The target was a DUF4402 domain-containing protein from Taibaiella lutea.

Target sequence: MKKILMLATLIVSGAAVSQAQTSQTANLSVTVSDVKTITINSGAAPAFALASTADYTAVSGATGLSASTPTNVTVVSRGAYKVKATLSNDLTNATATNGASSIPGSKLGISVSGATTQSGETAPTVISTNTVFTNGGGTIADIIKTASAGNVGGTLGTTFSVNYKLGNFPGVINLATGSFTANVVYTIEAN

Starting minibinder sequence: ETVRERAARIAEEYAKRRPRAYRVKKDGRDVYVAEVVLVFVVADPEELARYGLRRAGDDDDDDS

Folding the sequences together gives this model.
């Protein structure tokens, strides 16, 4: 990697009669810092609701029940990057009294769609098919990544959507009534 | 209020409690993270009855 170091030099001085040098240099350096940011644009609290027999059927089977909204994300990175998703725990109902109090993390999956590419940028690699977490929580690595470059063009960065599904969970009928929650933490890193 | 409307309301309440994105230090470097709260709502017994559904273990003792 070539770095240009900028120094504002210079001096020269002198009394009114001082002789100028035949040449002078001003040293210019530019320091380029790594910039990595991740921002949730919308969908900071996706919701699932069991509101019909079709919803129960979807959660029980491979089709899965989709959350009410995707999470829309912007990343800005000067260099190559990757994003991982970490589920904090199984979805948990802390006030459960009349049924099972958790939904295993292996029943929650994500996929990434709609990643934008600025002109002159390499398209990022994404997990385009539903990929499940693990029981108790866990990490899905590299939900979106670039191999050798960041998104060095415009001011908008790369935007993408994370889609959420709950599926393959026939135990859904045994869940307690009420609300089950968990956090998903997205972390941007250098690749 | 429907179950879907309740789920959305609960989700918005959770979203208000946390910044959506923030920076933390890890090993002397800045790491940027964003948090999302997932909310899954199971209808109460009265709502389940409207859908024609009953949960195992709940069916014969409900007298409310």
């Amino acid at each position: 990697m070539k770095k240009i170091l900028m120094l504002a030099t210079l001096i020269v001085s002198g009394a009114a009669v001082s002789q100028a040098q035949t040449s002078q240099t001003a040293n210019l350096s530019v320091t380029v810092s790594d910039v990595k940011t991740i921002t949730i644009n919308s969908g900071a609290a996706p919701a699932f609701a069991l509101a019909s027999t079709a919803d129960y059927t979807a959660v029980s089977g491979a089709t899965g029940l989709s959350a009410s909204t995707p999470t829309n994300v912007t990343v800005v990175s000067r260099g190559a990057y990757k994003v991982k998703a970490t589920l904090s725990n199984d979805l948990t109902n802390a006030t459960a009294t009349n049924g099972a109090s958790s939904i295993p993390g292996s029943k929650l999956g994500i996929s990434v769609s709609g990643a934008t590419t600025q002109s002159g940028e390499t398209a990022p690699t994404v997990i385009s098919t539903n990929t499940v977490f693990t029981n108790g929580g866990g990490t899905i690595a590299d939900i979106i990544k670039t191999a050798s470059a960041g998104n060095v063009g415009g001011t908008l960065g790369t935007t993408f959507s994370v889609n959420y599904k709950l599926g393959n969970f026939p135990g859904v009928i045994n869940l307690a009534t009420g609300s089950f929650t968990a956090n998903v933490v997205y972390t941007i890193e250098a690749n | 209020e429907t179950v879907r409307e309740r789920a959305a309301r609960i989700a918005e309440e959770y979203a208000k409690r946390r910044p959506r994105a923030y920076r933390v230090k890890k090993d002397g470097r800045d790491v940027y993270v964003a948090e999302v709260v997932l909310v899954f709502v199971v209808a109460d017994p009265e709502e389940l009855a409207r859908y024609g559904l009953r949960r195992a273990g709940d069916d014969d003792d409900d007298d409310s």

All structures and outcomes here were computed, and no claim about binding was checked by experiment.

The first round made the swap Y51M in the binder's second helix, where the tyrosine had lain against target A51 and S52 and hydrogen-bonded to the A51 backbone. The modelled interface improved, and this became the parent sequence. Methionine kept only the packing on target A51, so the hydrogen bond was evidently dispensable. A flexible side chain may have fitted this loop more easily than a rigid ring, though the contacts alone did not explain the gain.

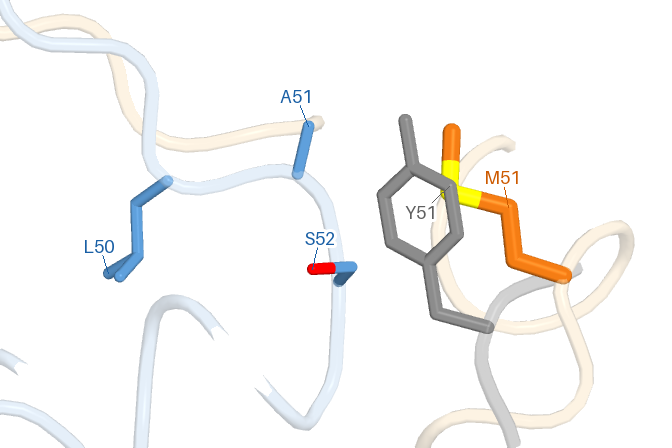
Y51M beside target L50, A51 and S52, with the old side chain in gray, the new one in orange and target residues in blue. These views use one predicted model apiece and draw its polar contacts as dashes; some don't hold up in repeat predictions, and the text doesn't count them.

Round two tried F40M in the binder's second strand. F40 had sat among target F48, L50, I103, L166, L175 and F180, with its backbone paired to F180. The swap was predicted to be tolerated, but with no gain the parent sequence stayed. Methionine held the backbone pairing and most of the pocket, while losing side-chain contact with target L175 and F180. The pocket apparently accepted a large hydrophobic residue without requiring an aromatic one.

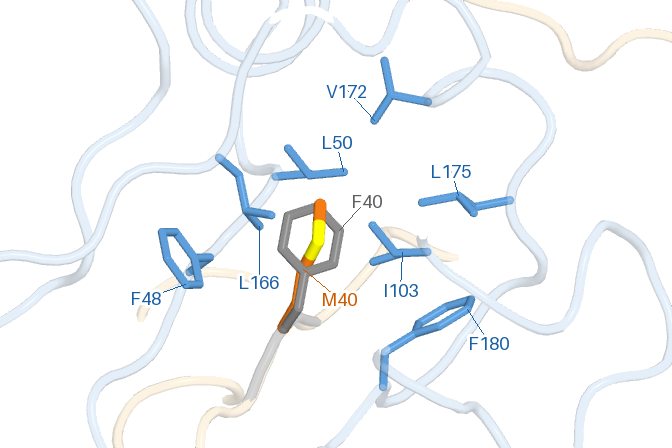
F40M among target F48, L50, I103, L166, L175 and F180.

Next came V31I, earlier in the same strand, where valine had only grazed target T187. The modelled interface was essentially unchanged, and the swap was not kept. Isoleucine brushed target I188 as well, but an extra methyl group at the margin probably buried too little surface to matter.

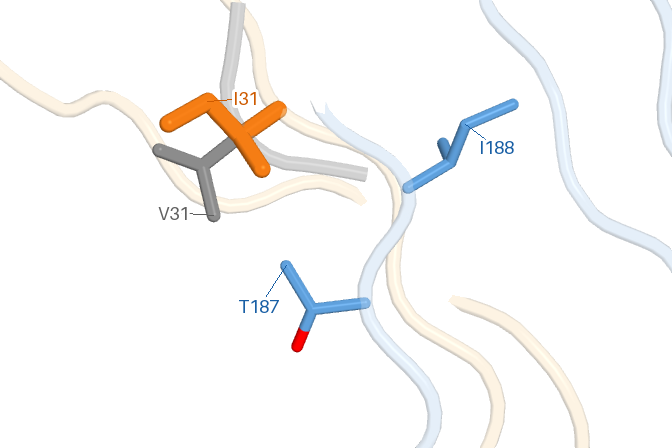
V31I near target T187 and I188.

Round four combined P45L/L53H/R55K/A56L in the second helix and the loop after it. Binder P45 had rested on target T177 and L53 on target T53, while R55 had hydrogen-bonded to the backbone of target N98 and L175, and A56 had skimmed target I173. The set was predicted to be damaging and was dropped. H53 shifted onto target Y56, L45 hardly reached target T177, and K55 and L56 found no lasting partners. The tail seemed to have loosened, though no single swap could be blamed.

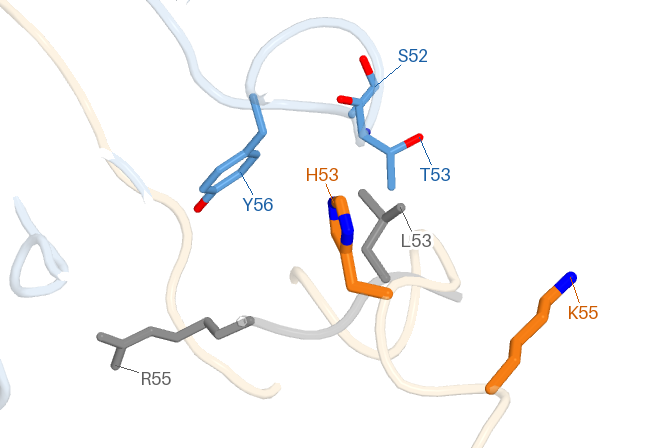
R55K and L53H near target S52, T53 and Y56, with the old binder laid onto the new pose.

In round five, A43V altered the loop after the second strand, where alanine had lightly touched target L50 and T177. The prediction was neutral, leaving the parent sequence in place. V43 made a backbone hydrogen bond to target T177, but binder V41 lost its pairing with target L50, and such small gains and losses may have cancelled.

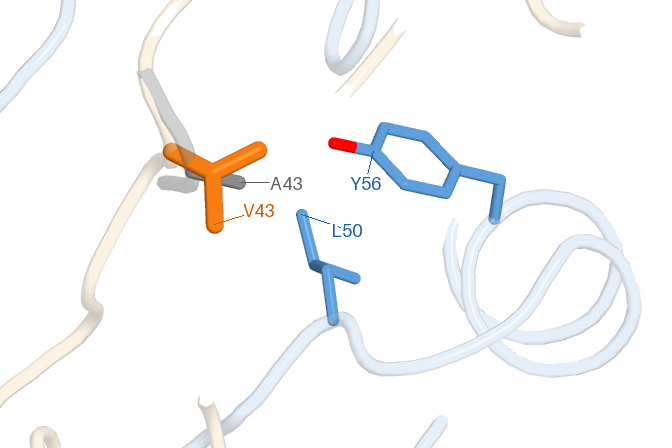
A43V beside target L50 and Y56.

Round six introduced V3F/V36F/L48Y/R55Y. Binder V3 had touched target A51, L48 had leaned on target Y56, and R55 had bonded to the target backbone at N98 and L175. V36, paired with target V184, had nestled among target I40, A44, P46, T71 and Y186. The modelled interface deteriorated sharply, and the variant was discarded. No reliable pose emerged, so there were no new contacts to read. A ring forced into the enclosed valine site was one plausible cause.

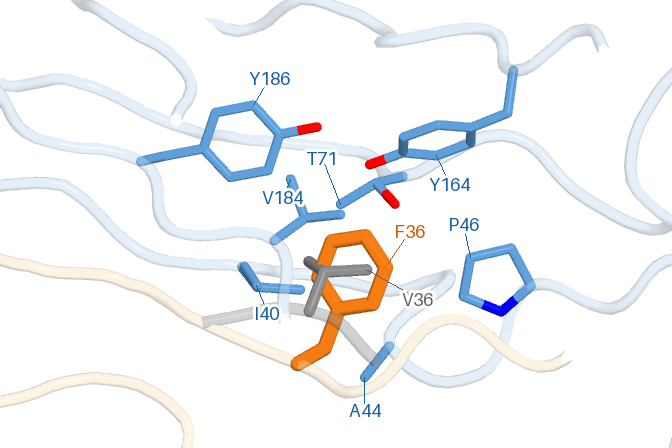
V36F among target I40, A44, P46, T71, V184 and Y186.

Y22I/V33I/A34P/V36L followed in round seven. Binder Y22 had had no regular partner, V33 had covered target V185 and T187, and V36 had filled the site just described. A34 had faced target I38 and I40, with its backbone paired to target Y186. These swaps were predicted to be severely damaging and were rejected. The binder could not be placed with confidence. Proline lacks the amide hydrogen used in strand pairing, which made A34P a natural suspect, although the other swaps could have contributed.

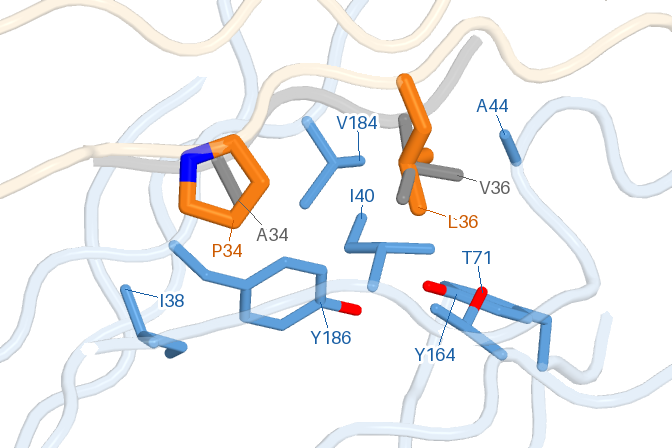
V36L and A34P near target I38, I40, V184 and Y186.

Round eight tested R55M alone, removing the arginine that had bonded to the backbone of target N98 and L175. It was predicted to be tolerated, without displacing the parent sequence. Methionine made no persistent contact, so those exposed hydrogen bonds were probably worth little. That also made R55 an unlikely sole cause of the losses in rounds four and six.

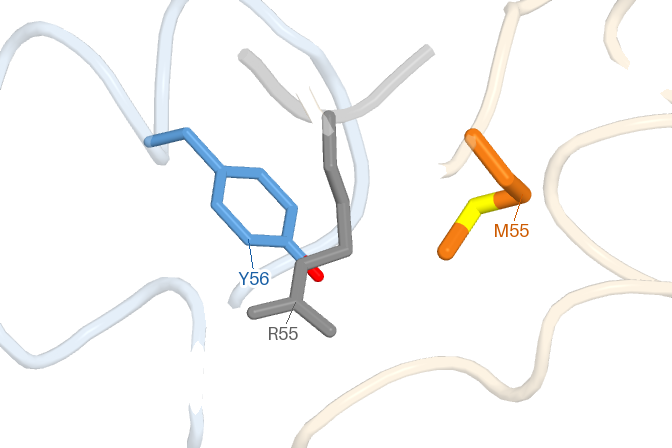
R55M near target Y56, with the old binder laid onto the new pose.

Round nine paired A34D/V41T. Binder A34 had packed against target I38 and I40, and V41 had made backbone hydrogen bonds with target F48 and L50. The modelled interface deteriorated, and neither swap was kept. Backbone pairing survived, and there were even new hydrogen bonds, from D34 to the target I40 backbone and from T41 to target S179. However, D34 no longer packed on target I38. Burying a carboxylate in a hydrophobic spot may have cost more than those bonds repaid, though the threonine's share was unknown.

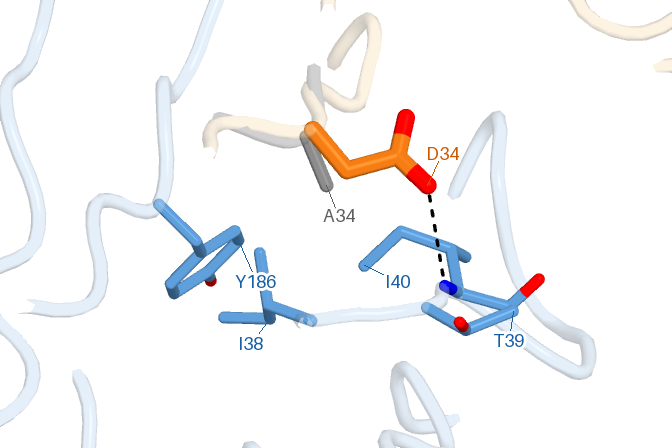
A34D beside target I38, T39, I40 and Y186.

Round ten brought Y32W/L38I, both in the second strand. Binder Y32 had lain on target K36 and paired with target I188, while L38 had reached target P46, L108, Y164 and V184 and paired with target A182. The combination was predicted to be advantageous and became the parent sequence. W32 lost its backbone pairing but spread across target K36 and T37, and binder I38 kept the leucine's contacts while adding target F48. Binder K26 also gained a salt bridge to target E189. Isoleucine's preference for strands and tryptophan's broader face could each have helped.

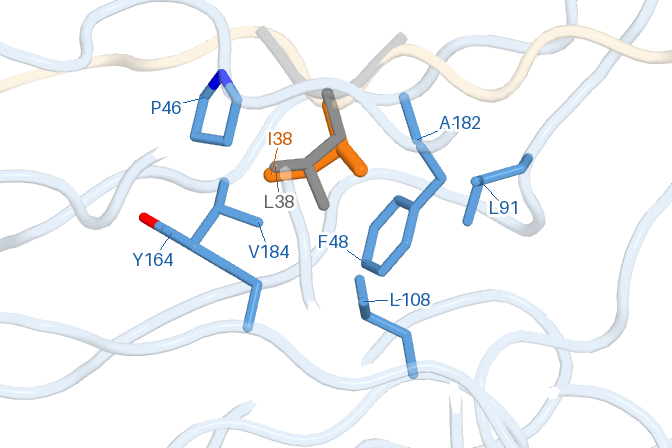
L38I among target P46, F48, L108, Y164, A182 and V184.

The eleventh round tried A11K/A34Y/P45Y/L48Y. Binder A11 had contacted target A45, A34 target I38 and I40, P45 target T177, and L48 target Y56. The modelled interface deteriorated drastically, so the parent sequence stood. No trustworthy pose remained to explain why, but every swap added bulk at a contact, and tyrosine may have been especially hard to fit into the alanine's space at position 34.

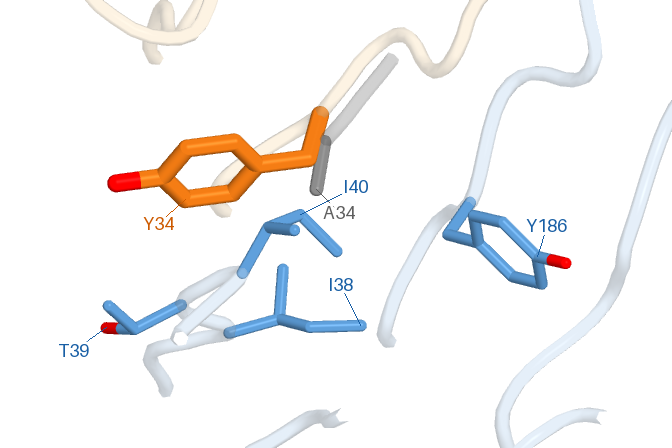
A34Y beside target I38, T39, I40 and Y186.

Round twelve made I10V/A21S/V42P/D44T. Binder I10, A21 and D44 had only skirted target S179, I38 and T177, respectively. V42 had packed on target L175, A176, T177 and F180 and paired with target G178. This time the modelled interface improved, and all four swaps entered the parent sequence. S21 hydrogen-bonded to the target I38 backbone, while V10 and T44 remained marginal. P42 gave up the backbone pairing but still touched target L175 and F180. The serine's bond may have helped, or proline may have stiffened the exit from the strand, but neither was tested alone.

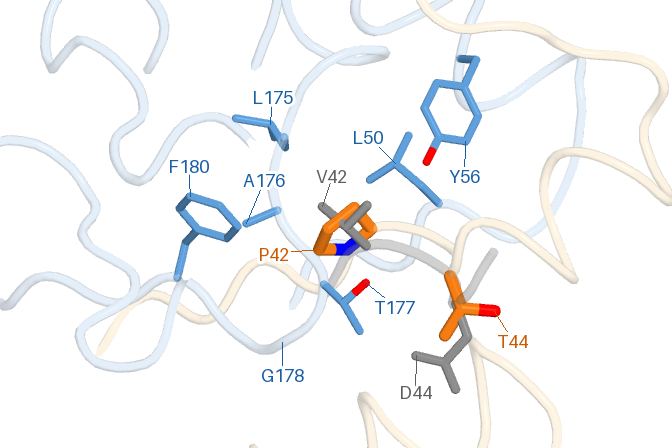
V42P and D44T near target L175, A176, T177, G178 and F180.

R20K was the only swap in round thirteen, at a binder loop residue that had been in glancing contact with target I40 and A44. It was predicted to be tolerated and was not carried forward. Lysine settled more closely on both residues, presumably through its aliphatic stem, but either long basic side chain seemed adequate here.

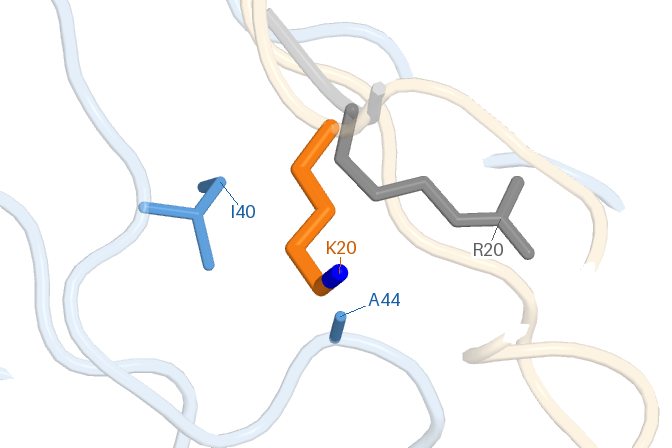
R20K beside target I40 and A44.

Round fourteen combined A7M/E35W/V41Y/L48I. Binder A7 had touched target A49, and E35 had lain across target N183 and V185, hydrogen-bonding to the asparagine. V41 had paired with target F48 and L50 and touched target S179, while L48 had contacted target Y56 and I173. The set was predicted to be strongly damaging and was abandoned. M7 reached target A47 and S68, and Y41 reached target A49, but W35 lost the hydrogen bond and I48 lost target Y56. Binder V3, R4 and A11 also shed contacts, suggesting that the added bulk had levered the first helix away.

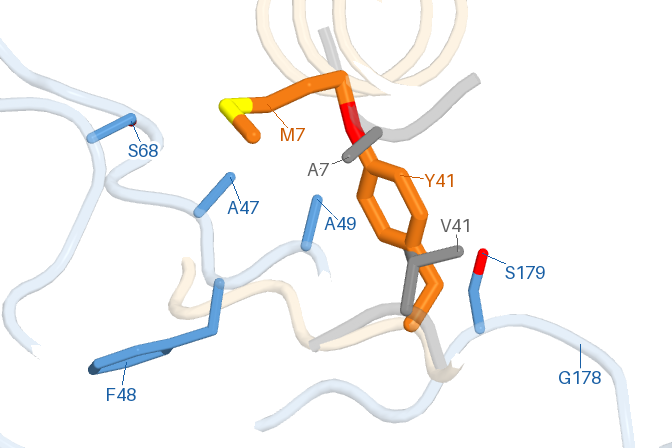
V41Y and A7M near target A47, F48, A49, S68 and S179.

In round fifteen the swaps were A7G/A43D/L48H/M51Y. Binder A7 had rested on target A49, and the other three had surrounded target Y56, with A43 also making a backbone hydrogen bond to it and M51 extending to target A51 and S52. A steep deterioration of the modelled interface ruled the variant out. Its pose was too uncertain to interpret. Tyrosine at 51 had been compatible with the starting pose, so polar residues around target Y56, or a helix weakened by glycine, seemed likelier causes.

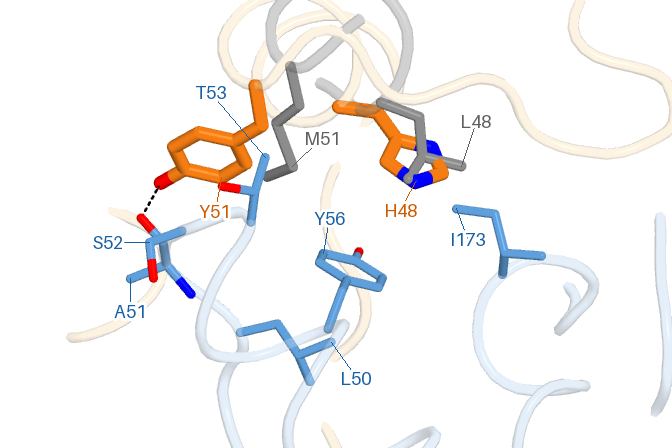
M51Y and L48H near target A51, S52, Y56 and I173.

Round sixteen tested Y14W/R20K/F40W/P42L. Binder Y14 had packed on target T181, R20 had brushed target I40 and A44, F40 had filled its hydrophobic pocket, and P42 had touched target L175 and F180. The prediction was for heavy damage, and the parent sequence was retained. W14 stayed on target T181, K20 lost contact, and L42 restored pairing with target G178. W40 reached target V59 and F169 but no longer packed on target F180, while binder V3 slipped off target A49 and L50. Tryptophan may have overfilled the pocket, although only R20K had been tested separately.

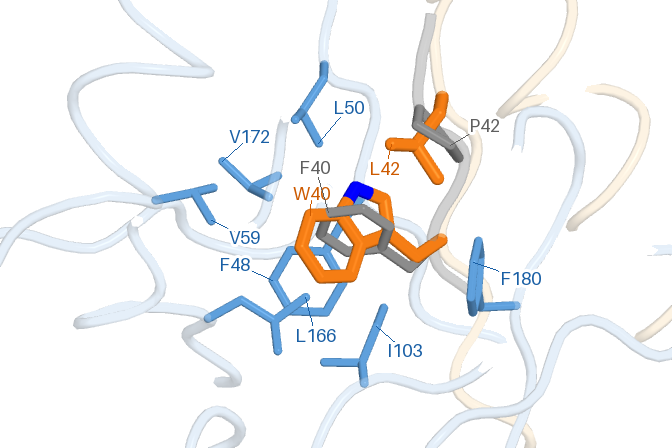
F40W and P42L near target F48, L50, V59, I103, L166, V172 and F180.

V3L/R4I/A43E/M51I came in round seventeen. Binder V3 had covered target A49, L50 and A51, and R4 had touched target A51 and formed a salt bridge with target D55. A43 and M51 had both lain against target Y56. The modelled interface deteriorated badly, and the swaps were set aside. No dependable pose was found. Removing the salt bridge while adding an acid on the same side of the target may have been costly, as may a branched residue in the second helix.

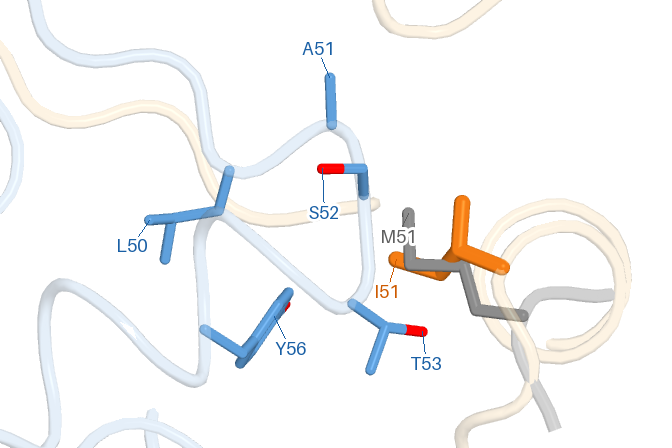
M51I beside target L50, A51, S52, T53 and Y56.

Round eighteen tried P45N, where proline had made only faint contact with target N98 and T177. The swap was predicted to be tolerated, and the parent sequence remained. Asparagine touched the same residues just as lightly, consistent with an exposed position that contributed little.

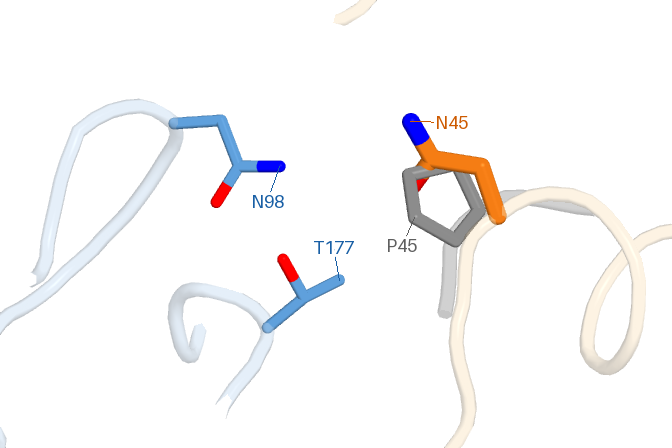
P45N near target N98 and T177.

The best design was therefore the one from round twelve, carrying I10V/A21S/Y32W/L38I/V42P/D44T/Y51M, with a confidently modelled interface that was far better than the starting one.

Final sequence: ETVRERAARVAEEYAKRRPRSYRVKKDGRDVWVAEVVIVFVPATPEELARMGLRRAGDDDDDDS

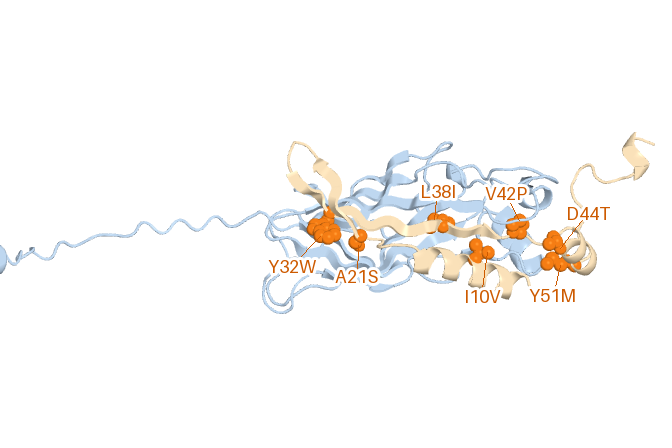
The whole final complex, with the target in pale blue, the binder in pale orange and side chains that differ from the start as orange spheres.

Overall, the predictions favored a binder that laid its second strand between two target segments, pairing with F180 to Y186 on one side and A44 to L50 on the other. Its inward-facing side chains were hydrophobic and graded in size: alanine at binder position 34, valine at 36, isoleucine at 38, and phenylalanine or methionine at 40. Around that strand, the best model had small residues at binder positions 7 and 11, R4 opposite target D55, S21 bonding to the target I38 backbone, W32 on target T37, and P42 at the strand's end. Binder A43, L48 and M51 formed a nonpolar cluster around target Y56, whereas positions 20, 31, 45 and 55 accepted single swaps with little effect.

The predictions disfavored variants with charge, proline or bulk at binder position 34, larger residues at 36, tryptophan at 40, acids at 43, or a replacement for L48. Each of these came in a combination, so they were warnings rather than isolated effects. Extra contacts alone did not ensure a better modelled interface, and the safest choice appeared to be preserving the central strand pairing while matching each buried side chain to the space available.